User: My target is an acyl-CoA thioesterase from Cyanophyceae, possibly just one domain of it.

Target sequence: MNKKPFEVEIEVAIKTYDIDFAGIVSNIVYIRWLEDLRLKMLELYCPLEELIAKGYCPIVNSTAIKYQKALRLGNHAVGRMWMSQLGRLRCTLEAEIYLGQEIAATATQVGFFIDLETMRPRAIPEEFKHIYNRHN

Starting minibinder, 93 residues: SVKRSSVVVITDPNGIRKYTLEWERGDDGNSATVTIFDENGEELATVDLTFADPEAEWAVSKVTLPDGTELQVIVLRDEDNEFTAFVILLKAN

Backbone model:
């Protein structure tokens, strides 16, 4: 089975402060887990500090999340993220949060880069294209 | 014409800014109108952007809001000539 482009996986920690008064993980916590997945993706494939040194700033343009199964304190969950589309200026990331073998949530994020000096859009670094095509 | 919308949340040291953007592609297919609303639905600004040429993939324009906030308005277009708008905080009021 081929690995998806830029694929990463993390164990997500559920803490007491992630739980709302109804006893389930608050929806906002999922946004933080998506950021953790993106940071892991950059760490593994294109270190963020190197991008910043070259004047790139990654931006998330949009996020869509579907919450399918509640998560509770004591649950062991895993987050998975990959790049499903790569264009010249923007990319699409897809994520799944698992409780065991079941999907607890799915998400889509669209991102692009800006130039830190000009604050204008900048083409996605060429090395992303090489990494993306390596798995296809 | 088709209007699109999204919500943009910006965090700065003084708090959270939330804007609703509405945008529409111009009839020439190479321009956009972007309207910015505050969290109460009040219109803050309307900006017209034109791509530099038919092949350009983005357009930008700086706007100063009534409270003195400066935003970079960005419109991206994809291979299908579908537009997406976004704003970046340039200067807090």
């Amino acid at each position: 089975m081929n690995k998806k482009p830029f694929e990463v996986e993390i164990e997500v920690a559920i803490k007491t402060y992630d739980i709302d008064f109804a006893g389930i993980v608050s929806n906002i916590v999922y946004i933080r887990w998506l950021e953790d997945l993106r940071l892991k993706m950059l760490e593994l494939y294109c270190p963020l500090e190197e991008l910043i040194a070259k004047g790139y700033c990654p931006i998330v343009n949009s996020t869509a999340i579907k919450y399918q199964k509640a998560l509770r304190l004591g649950n062991h969950a895993v987050g998975r993220m990959w790049m499903s589309q790569l264009g010249r200026l923007r990319c699409t990331l897809e994520a799944e949060i698992y409780l065991g073998q079941e999907i607890a949530a799915t998400a889509t994020q669209v991102g692009f880069f800006i130039d830190l000096e000009t604050m204008r859009p900048r083409a996605i670094p060429e090395e992303f294209k090489h990494i993306y095509n390596r798995h296809n | 014409s088709v209007k699109r919308s999204s919500v943009v949340v910006i965090t700065d040291p003084n708090g959270i800014r939330k804007y609703t953007l509405e945008w529409e592609r111009g009839d020439d297919g190479n321009s956009a109108t972007v309207t910015i609303f505050d969290e109460n639905g009040e219109e803050l600004a309307t900006v017209d952007l034109t791509f530099a040429d038919p092949e350009a993939e983005w357009a930008v324009s700086k706007v100063t809001l009534p409270d003195g906030t400066e935003l970079q308005v960005i419109v991206l277009r994809d291979e299908d000539n579908e537009f997406t708008a976004f704003v970046i905080l340039l200067k807090a009021n």

Where does the binder sit?

Expert: The site centers on target strand residues I59 to T63, V110 to F112 and I114. Target loops add R88 to R90 and M119 to P121, alongside helical I28, I31 and R32. Every structure and binding outcome here is predicted, not measured.

User: Binder Q72, on strand 6, hydrogen-bonds to the backbone of target M119. Which binds more tightly, the Q72->W design or the parent sequence, meaning the best so far?

Expert: The parent sequence is predicted to. The variant cannot be placed reliably on the target. Tryptophan probably sacrifices the hydrogen bond and adds awkward bulk.

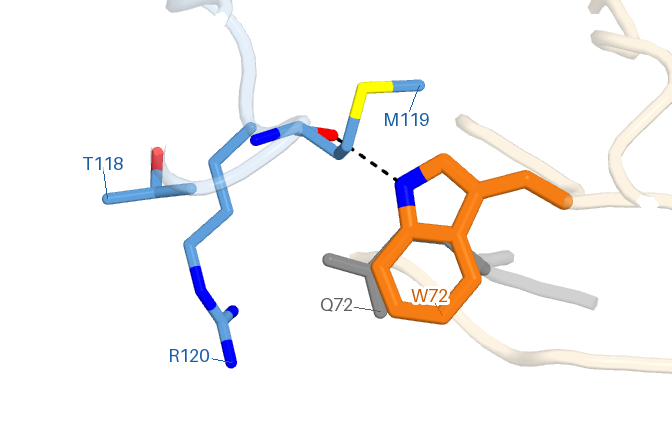
Q72->W beside target T118, M119 and R120, with the old side chain gray, the new one orange and target residues blue. Throughout, dashed lines are the polar contacts of just the one model drawn; the text counts only contacts that most of the models share.

User: Binder E82, on strand 7, grazes target R90. How would E82->D change engagement?

Expert: Predicted engagement is about the same. The shorter aspartate keeps the charge and also just brushes R90, suggesting that reach matters little here.

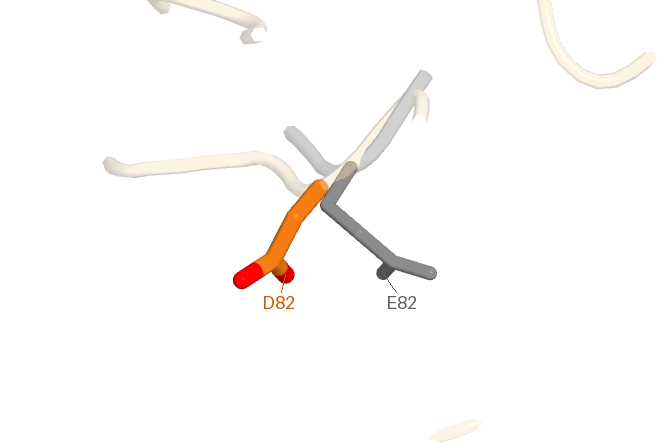
E82->D, with no target residue near enough to draw.

User: Binder L76, on strand 6, rests against target L89, F112 and P121. Is L76->M a help, a hindrance or neither?

Expert: Neither, by prediction. Methionine keeps L89 and F112 and trades P121 for R90. A flexible hydrophobic chain seems an adequate substitute, but L76 stays.

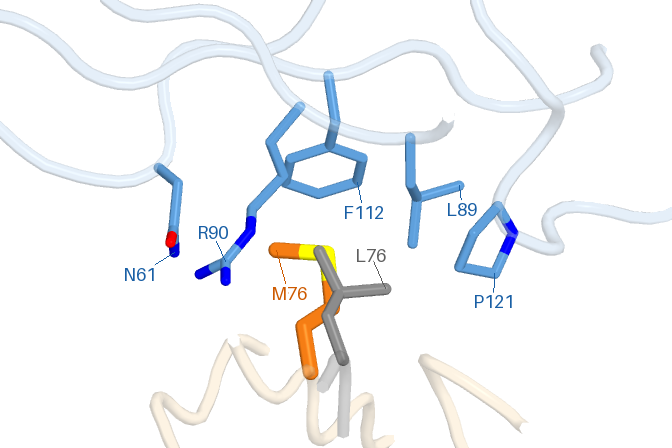
L76->M among target N61, L89, R90, F112 and P121.

User: Is L76->Y with I88->E bad news? Besides that same leucine, it replaces binder I88, which meets target I114 from strand 7.

Expert: Yes, predicted binding is far worse, and no dependable arrangement emerges. Tyrosine may crowd the leucine's patch, while glutamate brings charge to a hydrophobic contact. Either could be responsible.

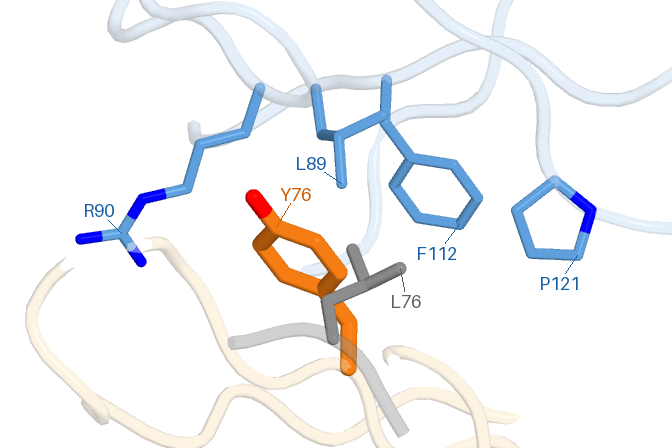
L76->Y beside target L89, R90, F112 and P121.

User: Binder A85, on strand 7, only skims target N61. Is binding preserved, improved or reduced following A85->Q?

Expert: Preserved, in the model. The backbone of Q85 hydrogen-bonds to N61, and binder D78 settles against target R90, without an evident advantage.

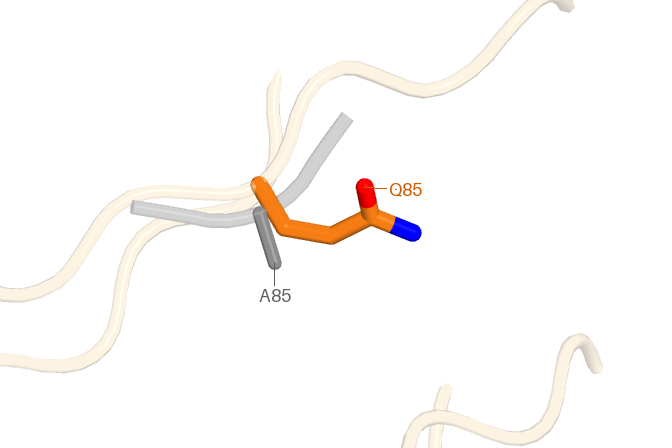
A85->Q, with no target residue within drawing range.

User: At that same marginal contact, which binds more tightly, A85->V or the parent sequence?

Expert: Neither; their predictions look equivalent. Valine also skims target N61, so this side chain probably contributes little. The starting design remains the parent sequence.

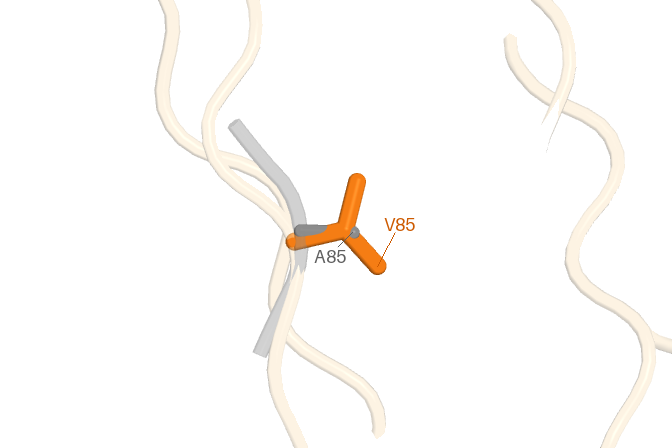
A85->V, with no target residue close enough to show.

User: Binder loop residue E57 lies against target R88 and L89, forming a salt bridge with R88. How would E57->L affect engagement together with Q72->H, at the hydrogen bond to target M119?

Expert: The pair weakens predicted engagement and leaves the binder's placement uncertain. Leucine cannot form a salt bridge, and histidine may miss the backbone that glutamate's amide relative, glutamine, reaches. Their effects cannot be separated.

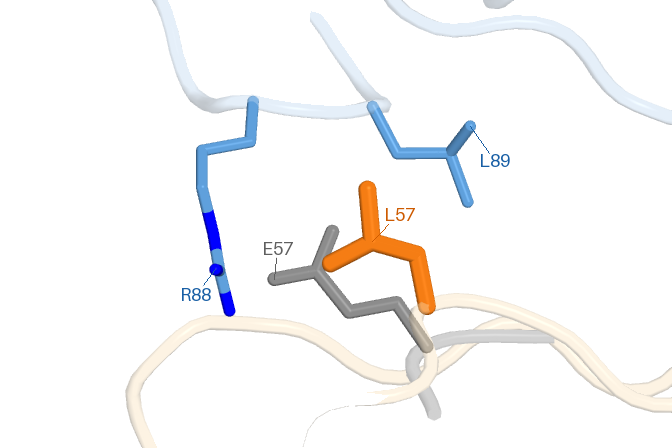
E57->L beside target R88 and L89.

User: Binder K18, on strand 2, has no consistent target contact. What is your verdict on K18->I?

Expert: A predicted help, so this design becomes the parent sequence. I18 lightly touches target I28, and binder D78 leans on target R90. Isoleucine may suit the strand and its nonpolar neighbor, though so faint a contact explains little.

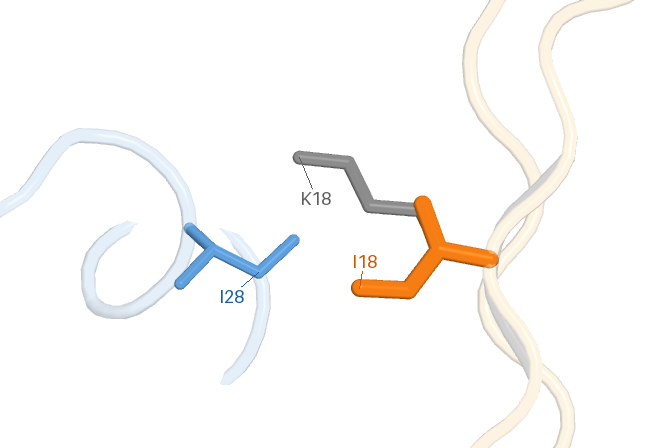
K18->I near target I28, with the old binder laid onto the new pose.

User: Binder S6, on strand 1, hydrogen-bonds to target N61 and contacts both N61 and S62. Is S6->A bad news?

Expert: No, it is good news for predicted binding, and it carries forward. Alanine gives up the hydrogen bond and nestles against target N61 and T63. A small nonpolar group may let the strands fit together better.

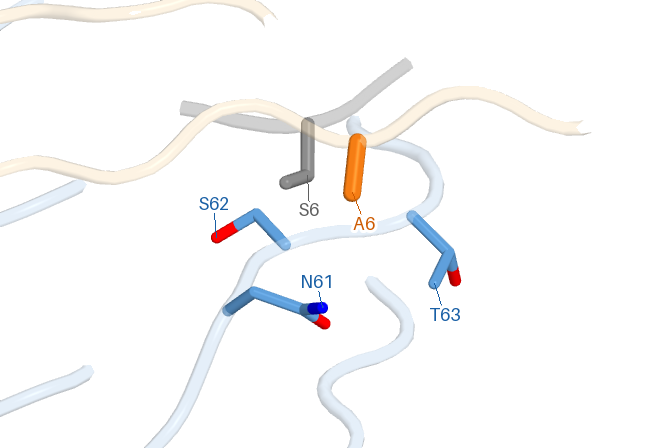
S6->A beside target N61, S62 and T63.

User: Binder D78, on strand 6, forms a salt bridge with target R90. Binder F86, on strand 7, contacts target I59, V60, N61, V110, G111 and F112. Is binding preserved, improved or reduced after D78->G with F86->W?

Expert: Greatly reduced, the prediction says. G78 hardly reaches R90, and W86 retains only N61. Despite some new contacts elsewhere, binder A6 loses its packing and binder V7 loses its backbone hydrogen bond to target S62. Tryptophan may be too large, but the missing salt bridge could also matter.

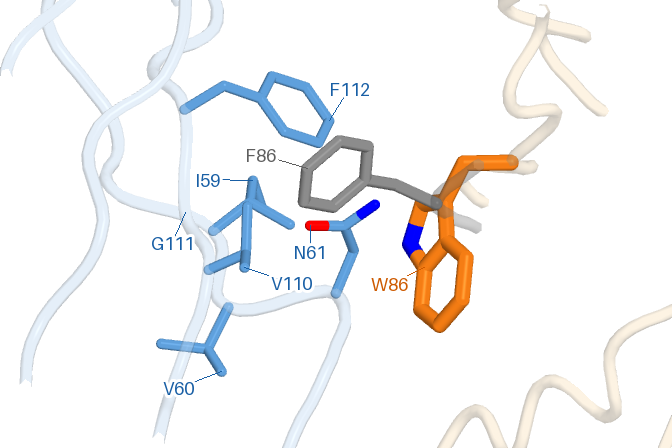
F86->W among target I59 to N61 and V110 to F112.

User: Binder V87, next to that broadly packed F86, just brushes target I59. Which binds more tightly, F86->S with V87->I or the parent sequence?

Expert: The parent sequence, as modelled. S86 hydrogen-bonds to target N61 but packs against only N61 and F112, and I87 has no lasting contact. Binder A6 loses its packing, while V7 switches from target S62 to T63. Losing the aromatic ring plausibly shifts the interface.

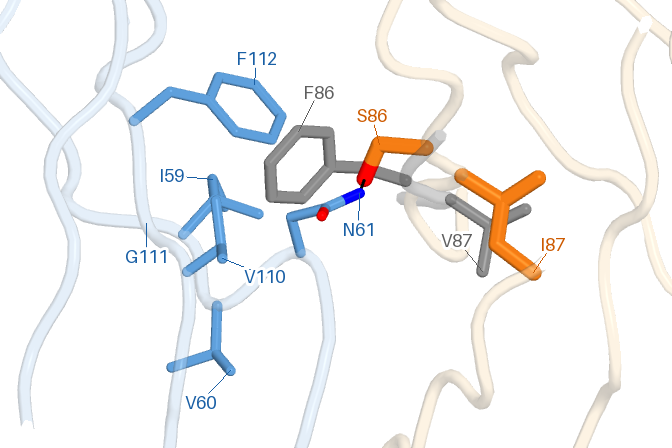
F86->S and V87->I near target I59 to N61 and V110 to F112.

User: Binder loop residue D53 makes no regular target contact, while the backbone of A85 now hydrogen-bonds to target N61. How would D53->N with A85->P change engagement?

Expert: It sharply weakens computed engagement, with no trustworthy placement. Since glutamine and valine are tolerated at 85, proline's restricted backbone and missing amide hydrogen are likely culprits, although D53->N is not tested alone.

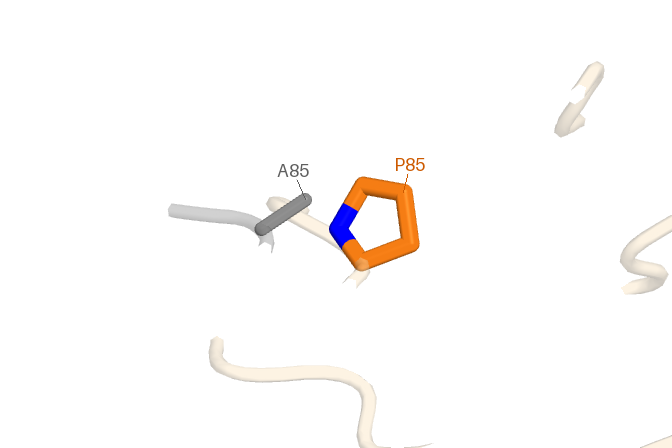
A85->P, with no target residue near enough to appear.

User: Is L76->V with F86->L a help or a hindrance? Binder L76 still touches target L89, F112 and P121, and F86 spans the target's strands.

Expert: A large predicted hindrance. V76 keeps all three partners, but L86 holds only target N61 and F112. Binder A6 again loses its contacts, and V7 moves to target T63. That points toward position 86 without isolating it.

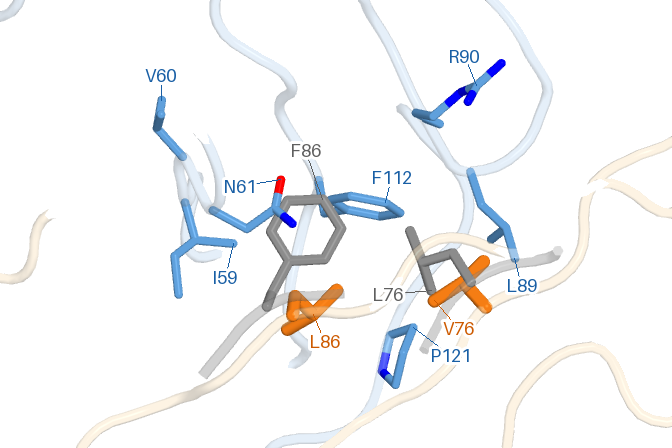
F86->L and L76->V amid target I59 to N61, L89, R90, F112 and P121.

User: Binder E57 pairs with target R88 and touches L89, while binder V87 grazes target I59. Is E57->D with V87->I bad news?

Expert: No, predicted binding improves, and both changes enter the parent sequence. D57 and I87 keep those same contacts, while binder V8 gains target N61 and binder V9 gains target I28. A shorter acidic side chain might seat the binder better, but neither change can be credited alone.

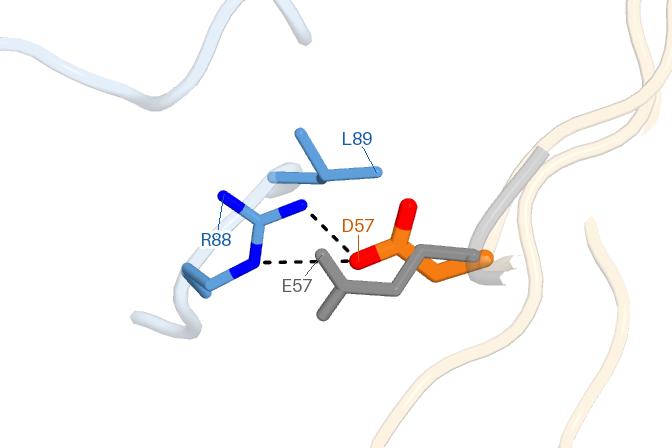
E57->D beside target R88 and L89.

User: Binder F86 now contacts target I59, V60, N61, V110 and F112. Is binding preserved, improved or reduced following F86->S alone?

Expert: Predicted binding is greatly reduced. Serine hydrogen-bonds to N61 and still touches F112, but loses I59, V60 and V110. Binder A6's packing and V7's bond to target S62 also disappear. A small polar group apparently cannot replace the ring's broad surface.

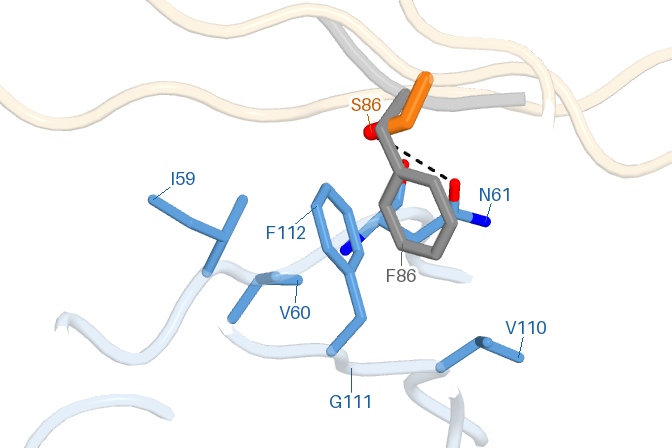
F86->S among target I59 to N61 and V110 to F112.

User: With that same ring replaced through F86->L alone, which binds more tightly, the variant or the parent sequence?

Expert: The parent sequence, by a wide predicted margin. Leucine reaches only target N61 and F112, and the same binder A6 and V7 contacts vanish. Hydrophobicity alone seems insufficient without phenylalanine's size and flat shape.

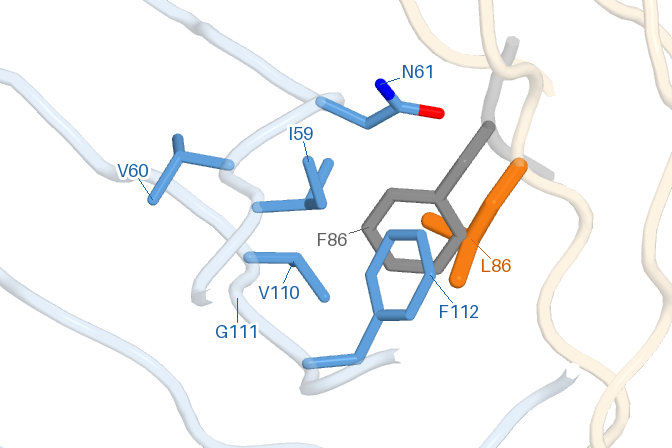
F86->L among target I59 to N61 and V110 to F112.

User: Which design is best overall?

Expert: The one carrying S6->A, K18->I, E57->D and V87->I. It is predicted to bind far better than the start, with a confidently modelled interface.

Its sequence: SVKRSAVVVITDPNGIRIYTLEWERGDDGNSATVTIFDENGEELATVDLTFADPEADWAVSKVTLPDGTELQVIVLRDEDNEFTAFIILLKAN

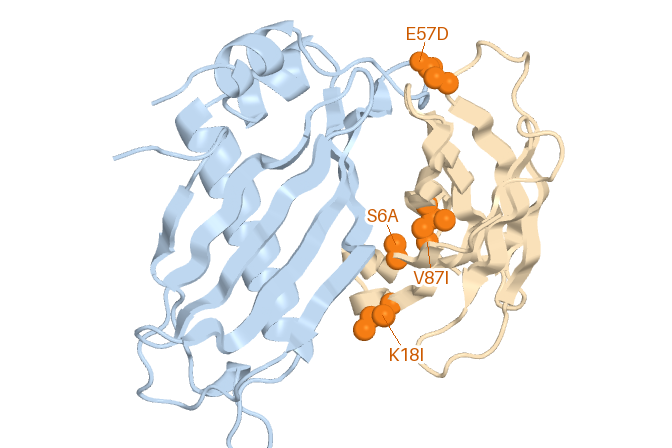
The final complex, with the target pale blue, the binder pale orange and side chains that differ from the start as orange spheres.

User: What does this target want from a binder?

Expert: The predictions favor phenylalanine at binder 86, spanning the target's strands. Hydrophobic residues surround it: leucine or methionine at 76 against target L89 and F112, I88 against target I59 and I114, and W58 against target L89, R120 and P121.

They also favor alanine over serine at binder 6, beside V7's backbone bond to target S62, and isoleucine over lysine at 18, near target I28. The preferred design has polar contacts at the target's loops: acidic binder D57 and D78 pair with target R88 and R90, and binder Q72 bonds to the backbone of target M119. The advantage of D57 appears only together with I87.

Binder 82 tolerates aspartate, and 85 tolerates glutamine or valine. The predictions argue against serine or leucine at 86 and tryptophan at 72. On evidence from paired changes only, they also discourage tryptophan at 86, tyrosine at 76, histidine at 72, glutamate at 88, proline at 85 and removing either salt bridge.